Target, a UPAR/Ly6 domain-containing protein from the coral Pocillopora (possibly one domain of it): MITKYRILIKLFQFKHINSFSFARLQVLCLLYGVLINLPPALTLQCYACLEYPGSQDSCAGASVVQCPSFFDSCMTMVASAEYYGMQYTTTAKNCSSSIYGCDESVMCGYVQTSVSGSGGSLKSCSLSCCSGDLCN

Starting minibinder: DPYREALRKAKIAVDKLKSGEITLKEAEKILKKIKKEVEKNKDLSEQQKAELKQMLKFVKDFVEIYEEVKEANN

Folding the sequences together gives this model.
Amino acid sequence: MITKYRILIKLFQFKHINSFSFARLQVLCLLYGVLINLPPALTLQCYACLEYPGSQDSCAGASVVQCPSFFDSCMTMVASAEYYGMQYTTTAKNCSSSIYGCDESVMCGYVQTSVSGSGGSLKSCSLSCCSGDLCN
Amino acid sequence: DPYREALRKAKIAVDKLKSGEITLKEAEKILKKIKKEVEKNKDLSEQQKAELKQMLKFVKDFVEIYEEVKEANN
Repeated sequence: MITKYRILIKLFQFKHINSFSFARLQVLCLLYGVLINLPPALTLQCYACLEYPGSQDSCAGASVVQCPSFFDSCMTMVASAEYYGMQYTTTAKNCSSSIYGCDESVMCGYVQTSVSGSGGSLKSCSLSCCSGDLCN
Repeated sequence: DPYREALRKAKIAVDKLKSGEITLKEAEKILKKIKKEVEKNKDLSEQQKAELKQMLKFVKDFVEIYEEVKEANN
């Protein structure tokens, strides 16, 4: 059971880790800009969360992140899979790129392959992006 | 603009992979070359270098996912 959701979680955690690292560096730069100089340049803000059965994070109280400038979209991905008659749903929100990270067929195809390869059945998968602060 | 040039080069590598002009290994080699060029470019700030390295990691993950999905469908 856990291994199949760990594949989905690893994909989203990998994206979260990268976005989180950039967010930390960006906060430091904005702080220096406020203390010393001109107002910092605004970047897109998105909700960020990773929710699955047993997770500590929740999308109902999703955090707000300042996106690195090359991320131009907010994304939401929802995938549901079945293992041994039990359904498990994962929801992820984060910054994304309209060029690479918003291709639903590619990203949901990856989830399909991972779930099927682990003996599960993908019940639904959707990925959507929007362009606007906190639009996800 | 060296920041936007790095973005452009990465996009070209992905487009060539999607068209079949290059393999996954060739695309990853190009992305690695771009990373090295970014690290050595004195016209880029340290913040810009950090952002581009994360962009290049993101693109590398995407091309690996893209190829895996393509192979599974064939």

The site spans a target loop carrying Ser69 and Phe70, another carrying Tyr100, and a helical stretch from Val106 to Tyr110. The binder lays its third helix across these, with help from its first. All structures and binding outcomes here are computed, not measured. The starting sequence is the first lead, and every substitution is in the binder.

## Design 1: Glu51Gln

Glu51, in helix 3, hydrogen-bonds to target Ser69. Which is predicted to bind more tightly, the Glu51Gln variant or the current lead?

The lead. The variant has no reliable pose. Glutamine keeps the shape but drops the charge, so a carboxylate may be the better partner for Ser69.

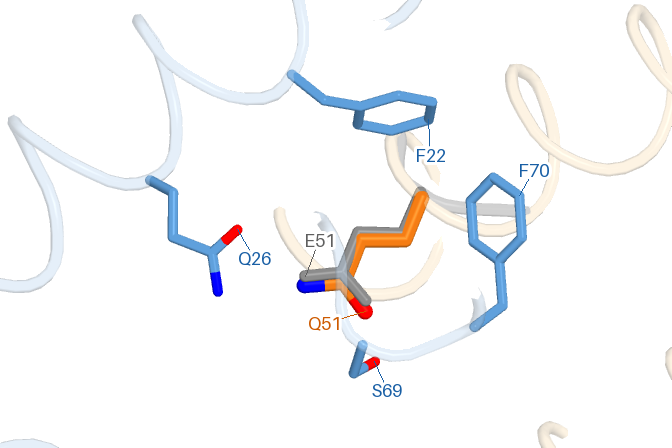
Glu51Gln laid onto the lead's pose near target Ser69 and Phe70, with the old side chain gray, the new one orange and target residues blue. Only one of the repeated predictions is pictured each time, with dashes for its possible hydrogen bonds; the text follows the consensus of the predictions, so the two can differ.

## Design 2: Ile65Met

Ile65, further along helix 3, rests against target Tyr110. If built, would Ile65Met be expected to beat the current lead?

Probably not; they would be even, so the lead stays. The pose shifts and methionine reaches target Met107 as well as Tyr110, without evident benefit.

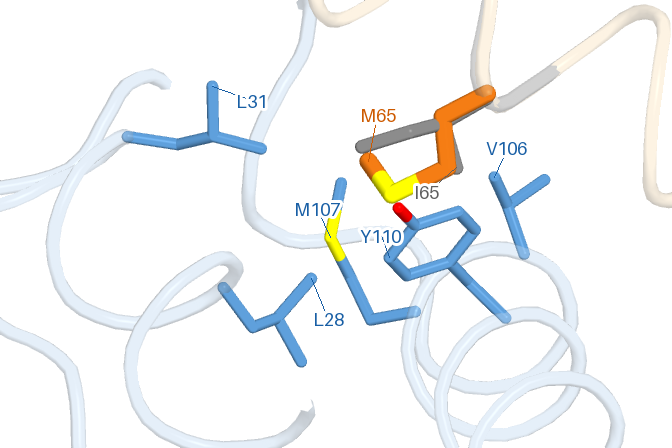
Ile65Met near target Met107 and Tyr110, with the old binder laid onto the new pose.

## Design 3: Val69Ala

Val69, late in helix 3, sits against target Gly109 and Tyr110. What does Val69Ala do to predicted affinity?

It lowers it, and the binder cannot be placed with confidence. Glycine leaves room on the target helix that valine's branches probably fill better than alanine's lone methyl group.

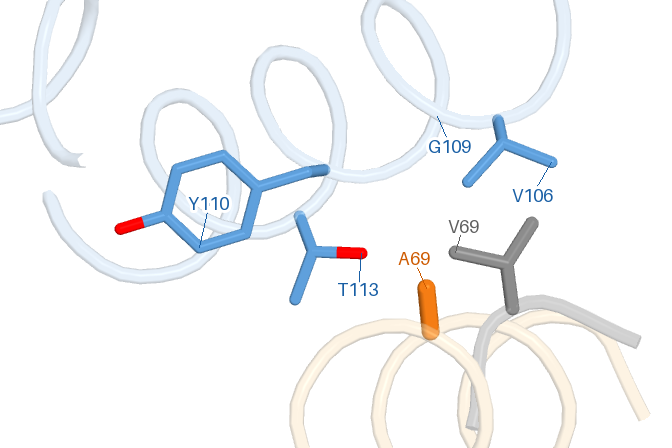
Val69Ala near target Gly109 and Tyr110.

## Design 4: Glu51Arg

Glu51Arg reverses the charge of the residue bonded to target Ser69. Does it push predicted affinity up or down?

Down, steeply, with no dependable pose. Arginine is longer and cannot accept a hydrogen bond as glutamate does, which may explain why it fares worse than glutamine.

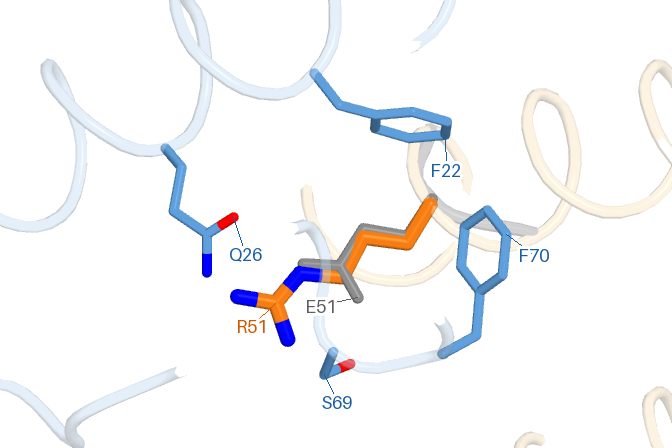
Glu51Arg laid onto the lead's pose near target Ser69 and Phe70.

## Design 5: Asp61Tyr

Asp61, midway along helix 3, has no steady contact with the target. Is Asp61Tyr predicted to make the binder stick better?

Yes, much better, and this design becomes the current lead. The tyrosine only grazes target Tyr5, but the pose shifts. Binder Tyr3 gains a hydrogen bond to the backbone of target Phe70, Glu51 meets that same residue, and Val69 reaches target Val106, while Val14 leaves target Tyr100. The gain may come from this reseating, or from removing a poor helix former.

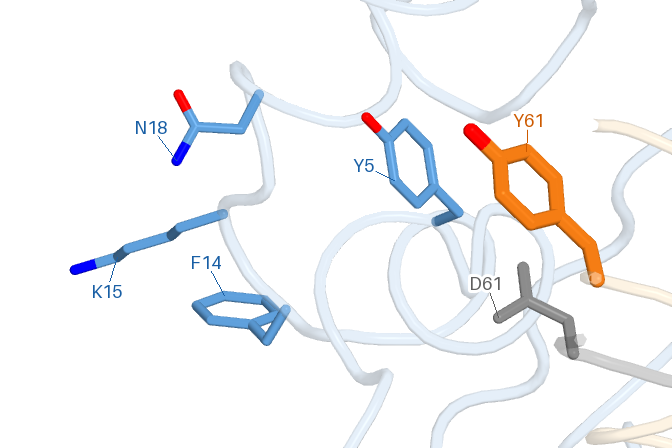
Asp61Tyr near target Tyr5, Phe14, Lys15 and Asn18.

## Design 6: Ile65Tyr

Ile65 still leans on target Tyr110. Between the Ile65Tyr variant and the current lead, which should bind more tightly in the model?

The lead, by a wide margin. Tyrosine keeps the Tyr110 contact, but the pose moves and binder Val69 loses target Val106. Since methionine was tolerated, a broad, rigid ring may be what fits poorly.

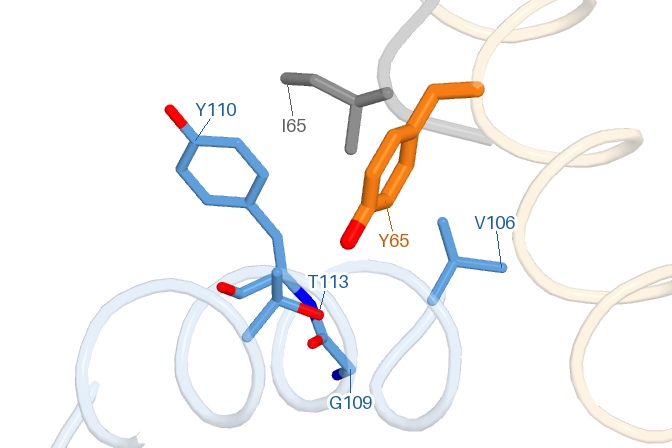
Ile65Tyr near target Val106, Gly109 and Tyr110.

## Design 7: Lys57Pro, Phe58Gln and Ile65Met

In helix 3, Lys57 has no steady target contact, Phe58 lies against target Phe70, Phe71 and Tyr100, and Ile65 touches target Tyr110. Would Lys57Pro, Phe58Gln and Ile65Met together be expected to beat the current lead?

Most likely, yes, and all three are carried forward. In a shifted pose, Gln58 both touches and hydrogen-bonds to target Tyr100, and Met65 adds target Met107, though Val69 loses target Val106. Pro57 stays clear of the target. The new hydrogen bond may help, and proline usually strains a helix, but no substitution can be credited separately. Ile65Met alone was neutral in an earlier lead.

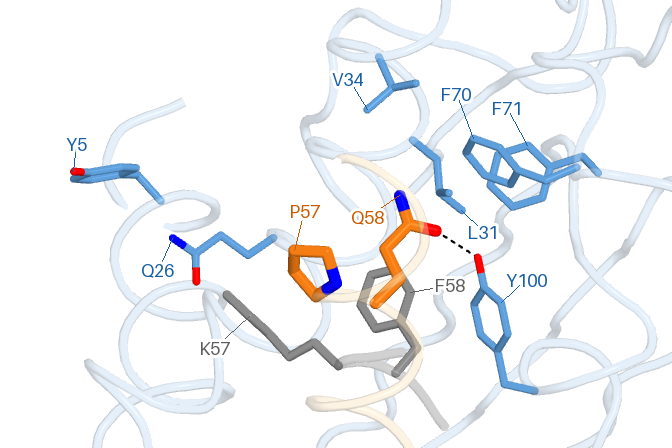
Phe58Gln and Lys57Pro near target Phe70, Phe71 and Tyr100.

## Design 8: Met55Tyr

Met55, in helix 3, lies against target Phe70. How does Met55Tyr change predicted affinity?

It lowers it sharply, and no trustworthy pose emerges. A flexible methionine can mould itself to an aromatic face, where a stiff tyrosine probably crowds it.

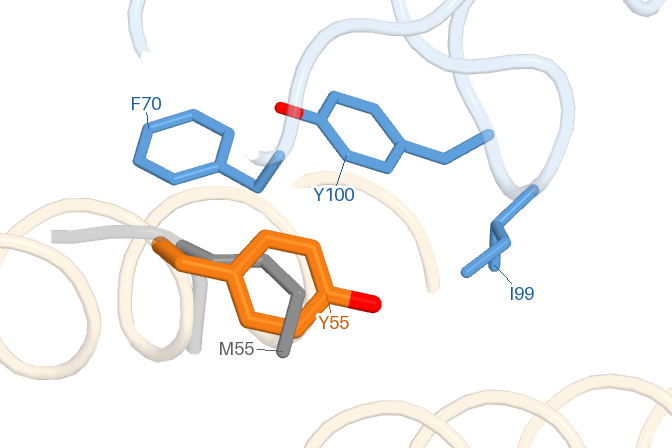
Met55Tyr near target Phe70, Ile99 and Tyr100.

## Design 9: Val63Leu

Val63, in helix 3, makes no lasting contact with the target. Which way does Val63Leu move predicted affinity?

Up, and this is the new lead. Leucine stays off the target too, but binder Gln54 now reaches target Ile36. Leucine suits helices better than valine and may steady the binder, though the contacts do not establish this.

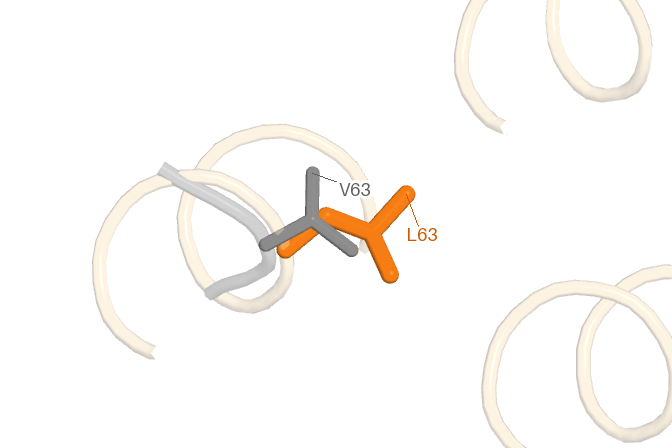
Val63Leu, with no target residue close enough to be drawn.

## Design 10: Glu51Asp, Met65Arg and Tyr66Ile

Glu51 now touches target Pro68 and Phe70 and hydrogen-bonds to the backbone of target Ser69. Met65 covers target Met107 and Tyr110, and neighbouring Tyr66 meets target Val106. Are Glu51Asp, Met65Arg and Tyr66Ile together predicted to improve binding?

No, they make it far worse, leaving the pose uncertain. Shorter reach at 51, a charge on the nonpolar patch at 65 and a lost ring at 66 could each contribute.

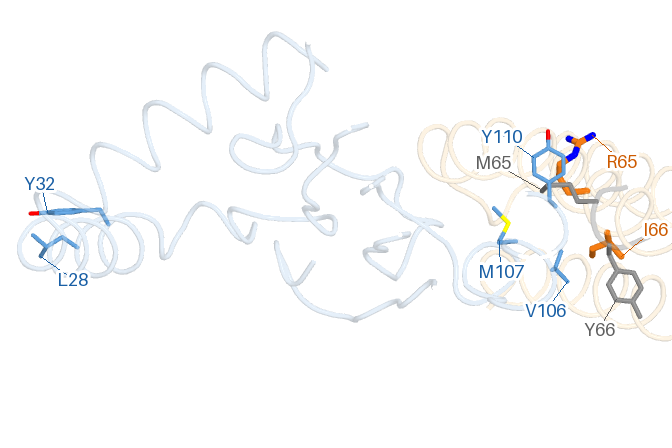
Met65Arg and Tyr66Ile near target Val106, Met107 and Tyr110.

## Design 11: Val14Asn

Val14, in helix 1, now just brushes target Ile99. Which has the higher predicted affinity, the Val14Asn variant or the current lead?

The lead, by far; the variant has no convincing pose. So light a contact hardly explains this. Asparagine, polar and a weak helix former, may disturb the binder's own packing.

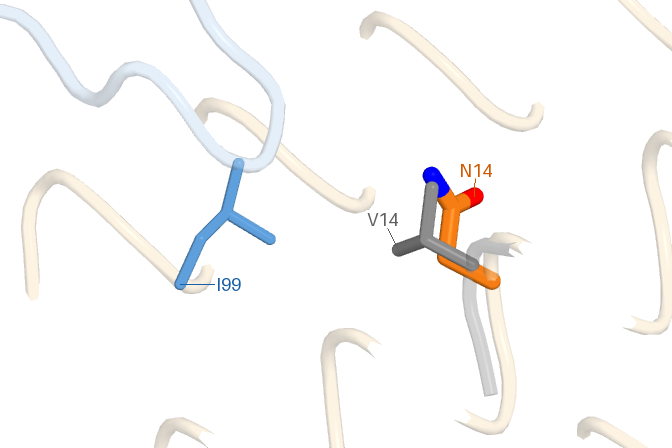
Val14Asn laid onto the lead's pose near target Ile99.

## Design 12: Val59His, Tyr61Lys and Glu68Lys

Along helix 3, Val59 presses on target Tyr100 and Tyr61 skims target Leu31. Glu68 forms a salt bridge with target Arg24 and touches target Tyr110. Would Val59His, Tyr61Lys and Glu68Lys together be expected to outdo the current lead?

Probably not; they fall far short, with no reliable pose. Lys68 could repel Arg24 and His59 could fit badly against Tyr100, but neither effect can be separated from the loss of Tyr61.

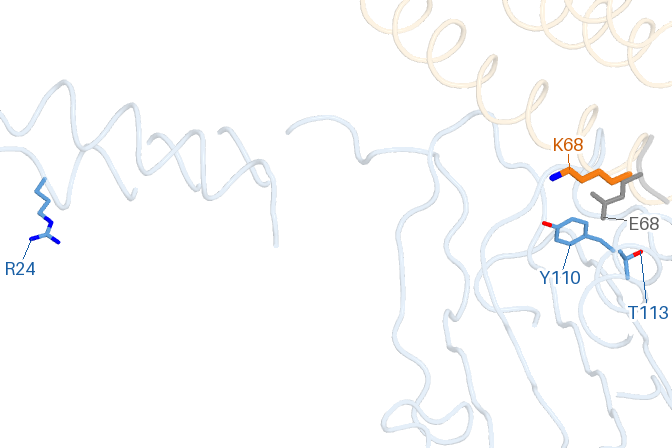
Glu68Lys near target Arg24, Tyr110 and Thr113.

## Design 13: Glu51Gly

Glu51Gly removes the side chain that meets target Pro68, Ser69 and Phe70. What happens to predicted affinity?

It drops greatly. Glycine only grazes target Phe70, and binder Met55 loses target Tyr100. New contacts from Tyr3 to target Ser69 and from Leu7 to target Ile99 do not compensate. As with the other replacements here, glutamate's combination of reach and charge seems to be missed.

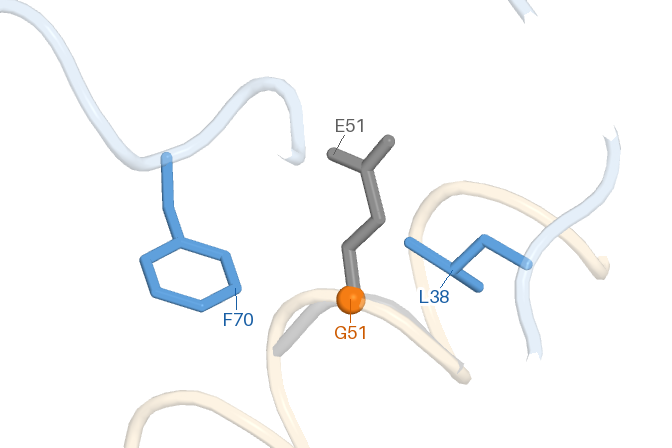
Glu51Gly near target Leu38 and Phe70, with the old binder laid onto the new pose.

## Design 14: Tyr3Leu

Tyr3, at the start of helix 1, rests on target Ser69 and hydrogen-bonds to the backbone of target Phe70. Does Tyr3Leu send predicted affinity up or down?

Far down, and the binder's position becomes uncertain. Leucine lacks both the ring and the hydroxyl, and either loss could be responsible.

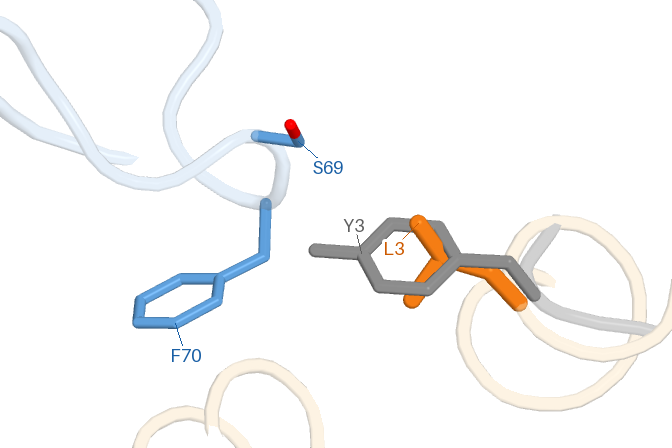
Tyr3Leu laid onto the lead's pose near target Ser69 and Phe70.

## Design 15: Tyr3Phe

Tyr3Phe removes only the hydroxyl from that same residue beside target Ser69 and Phe70. Is the binder predicted to stick better?

No, binding stays roughly where it was, and the lead keeps tyrosine. Phenylalanine lies against both residues, and binder Glu51 gains a hydrogen bond to Ser69, while Gln54 loses target Ile36 and Glu68 loses its bridge to target Arg24. Set beside leucine, this suggests the ring matters more than the hydroxyl.

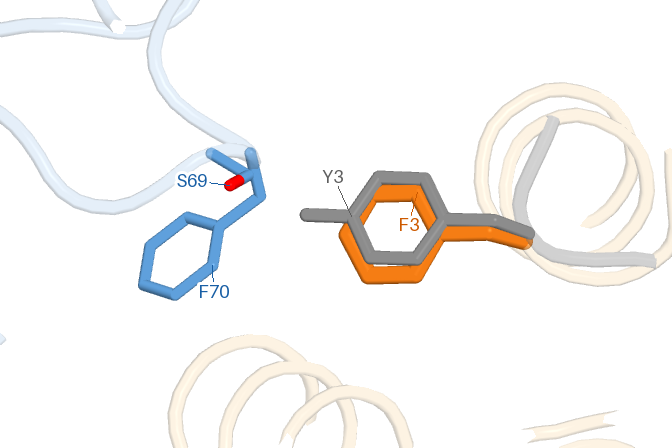
Tyr3Phe near target Ser69 and Phe70.

## Design 16: Gln54Asn

Gln54, in helix 3, touches target Ile36 and Phe70. Which is modelled as the tighter binder, the Gln54Asn variant or the current lead?

The lead, by a large margin. Asparagine misses Ile36 and scarcely reaches Phe70, and binder Met55 loses target Tyr100. The amide is unchanged, so the missing methylene probably costs packing.

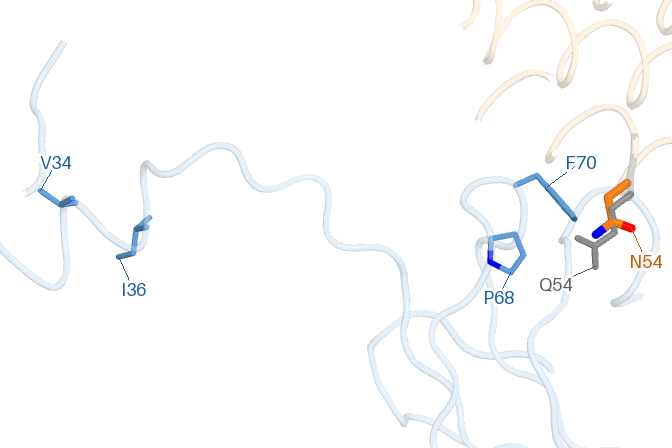
Gln54Asn near target Ile36 and Phe70.

## Design 17: Glu68Arg

Glu68 pairs with target Arg24 and lies against target Tyr110. Would a Glu68Arg variant be expected to beat the current lead?

Probably not; it would fall short. Arginine holds no steady target contact. The salt bridge disappeared harmlessly with Tyr3Phe, so repulsion from Arg24 or the lost Tyr110 contact may be the greater cost.

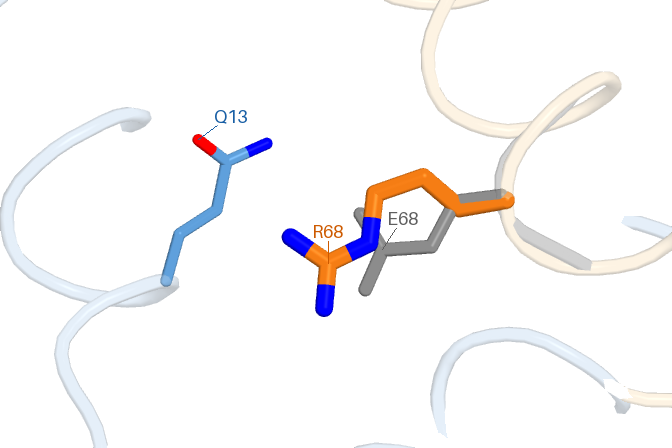
Glu68Arg near target Gln13, with the old binder laid onto the new pose.

## Design 18: Gln54Glu, Tyr61Lys and Met65Leu

Gln54 meets target Ile36 and Phe70, Tyr61 lightly touches target Leu31, and Met65 spans target Met107 and Tyr110. What do Gln54Glu, Tyr61Lys and Met65Leu together do to predicted affinity?

They lower it. The pose shifts, Glu54 keeps only Phe70, Leu65 keeps only Tyr110, and Lys61 finds no steady partner. Binder Glu68 also loses its bridge to target Arg24. Thinner packing is a plausible cause, but no single substitution can be blamed.

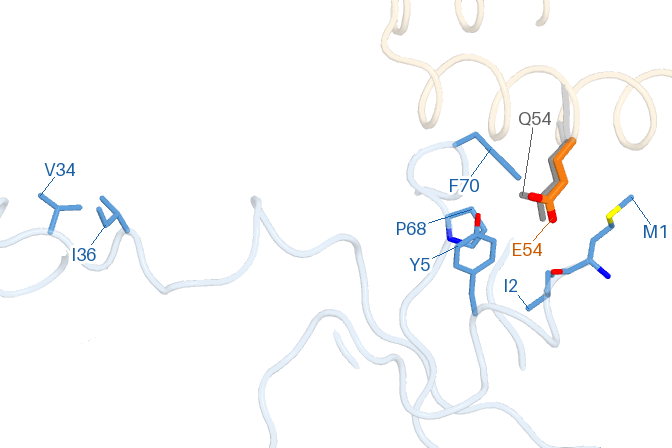
Gln54Glu near target Val34, Ile36, Pro68 and Phe70.

## What the target wants

The best design overall is Design 9, which carries Lys57Pro, Phe58Gln, Asp61Tyr, Val63Leu and Ile65Met. It has a confidently modelled interface and is predicted to bind far better than the start.

Its sequence: DPYREALRKAKIAVDKLKSGEITLKEAEKILKKIKKEVEKNKDLSEQQKAELKQMLPQVKYFLEMYEEVKEANN

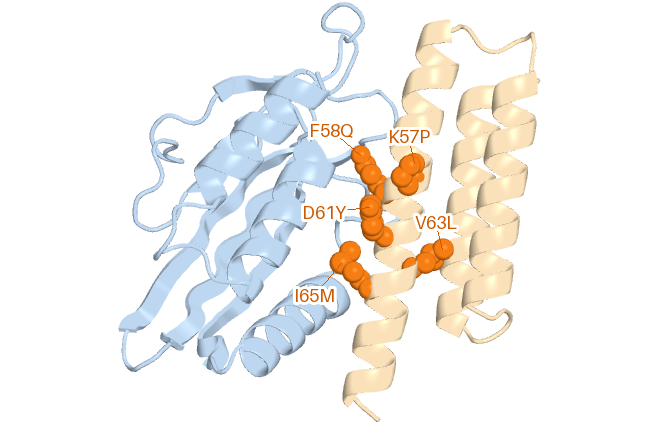
The final complex, with the target pale blue, the binder pale orange and side chains that differ from the start as orange spheres.

Around target Ser69 and Phe70, the predictions favor an aromatic ring at binder position 3, glutamate at 51, glutamine's length at 54 and flexible methionine at 55. Target Tyr100 is met by binder Gln58, Val59 and Phe62, though their separate contributions are untested. Along the target helix from Val106 to Tyr110, the predictions favor isoleucine or methionine at binder position 65, valine at 69, and glutamate at 68 facing target Arg24. Binder Tyr66 covers target Val106.

Positions with little direct contact matter too: the predictions favor Tyr61, Leu63 and Val14 in the binder. They argue against tyrosine at 55 or 65, shorter side chains at 54 or 69, leucine at 3, asparagine at 14, and removing or reversing the negative charge at 51 or reversing it at 68.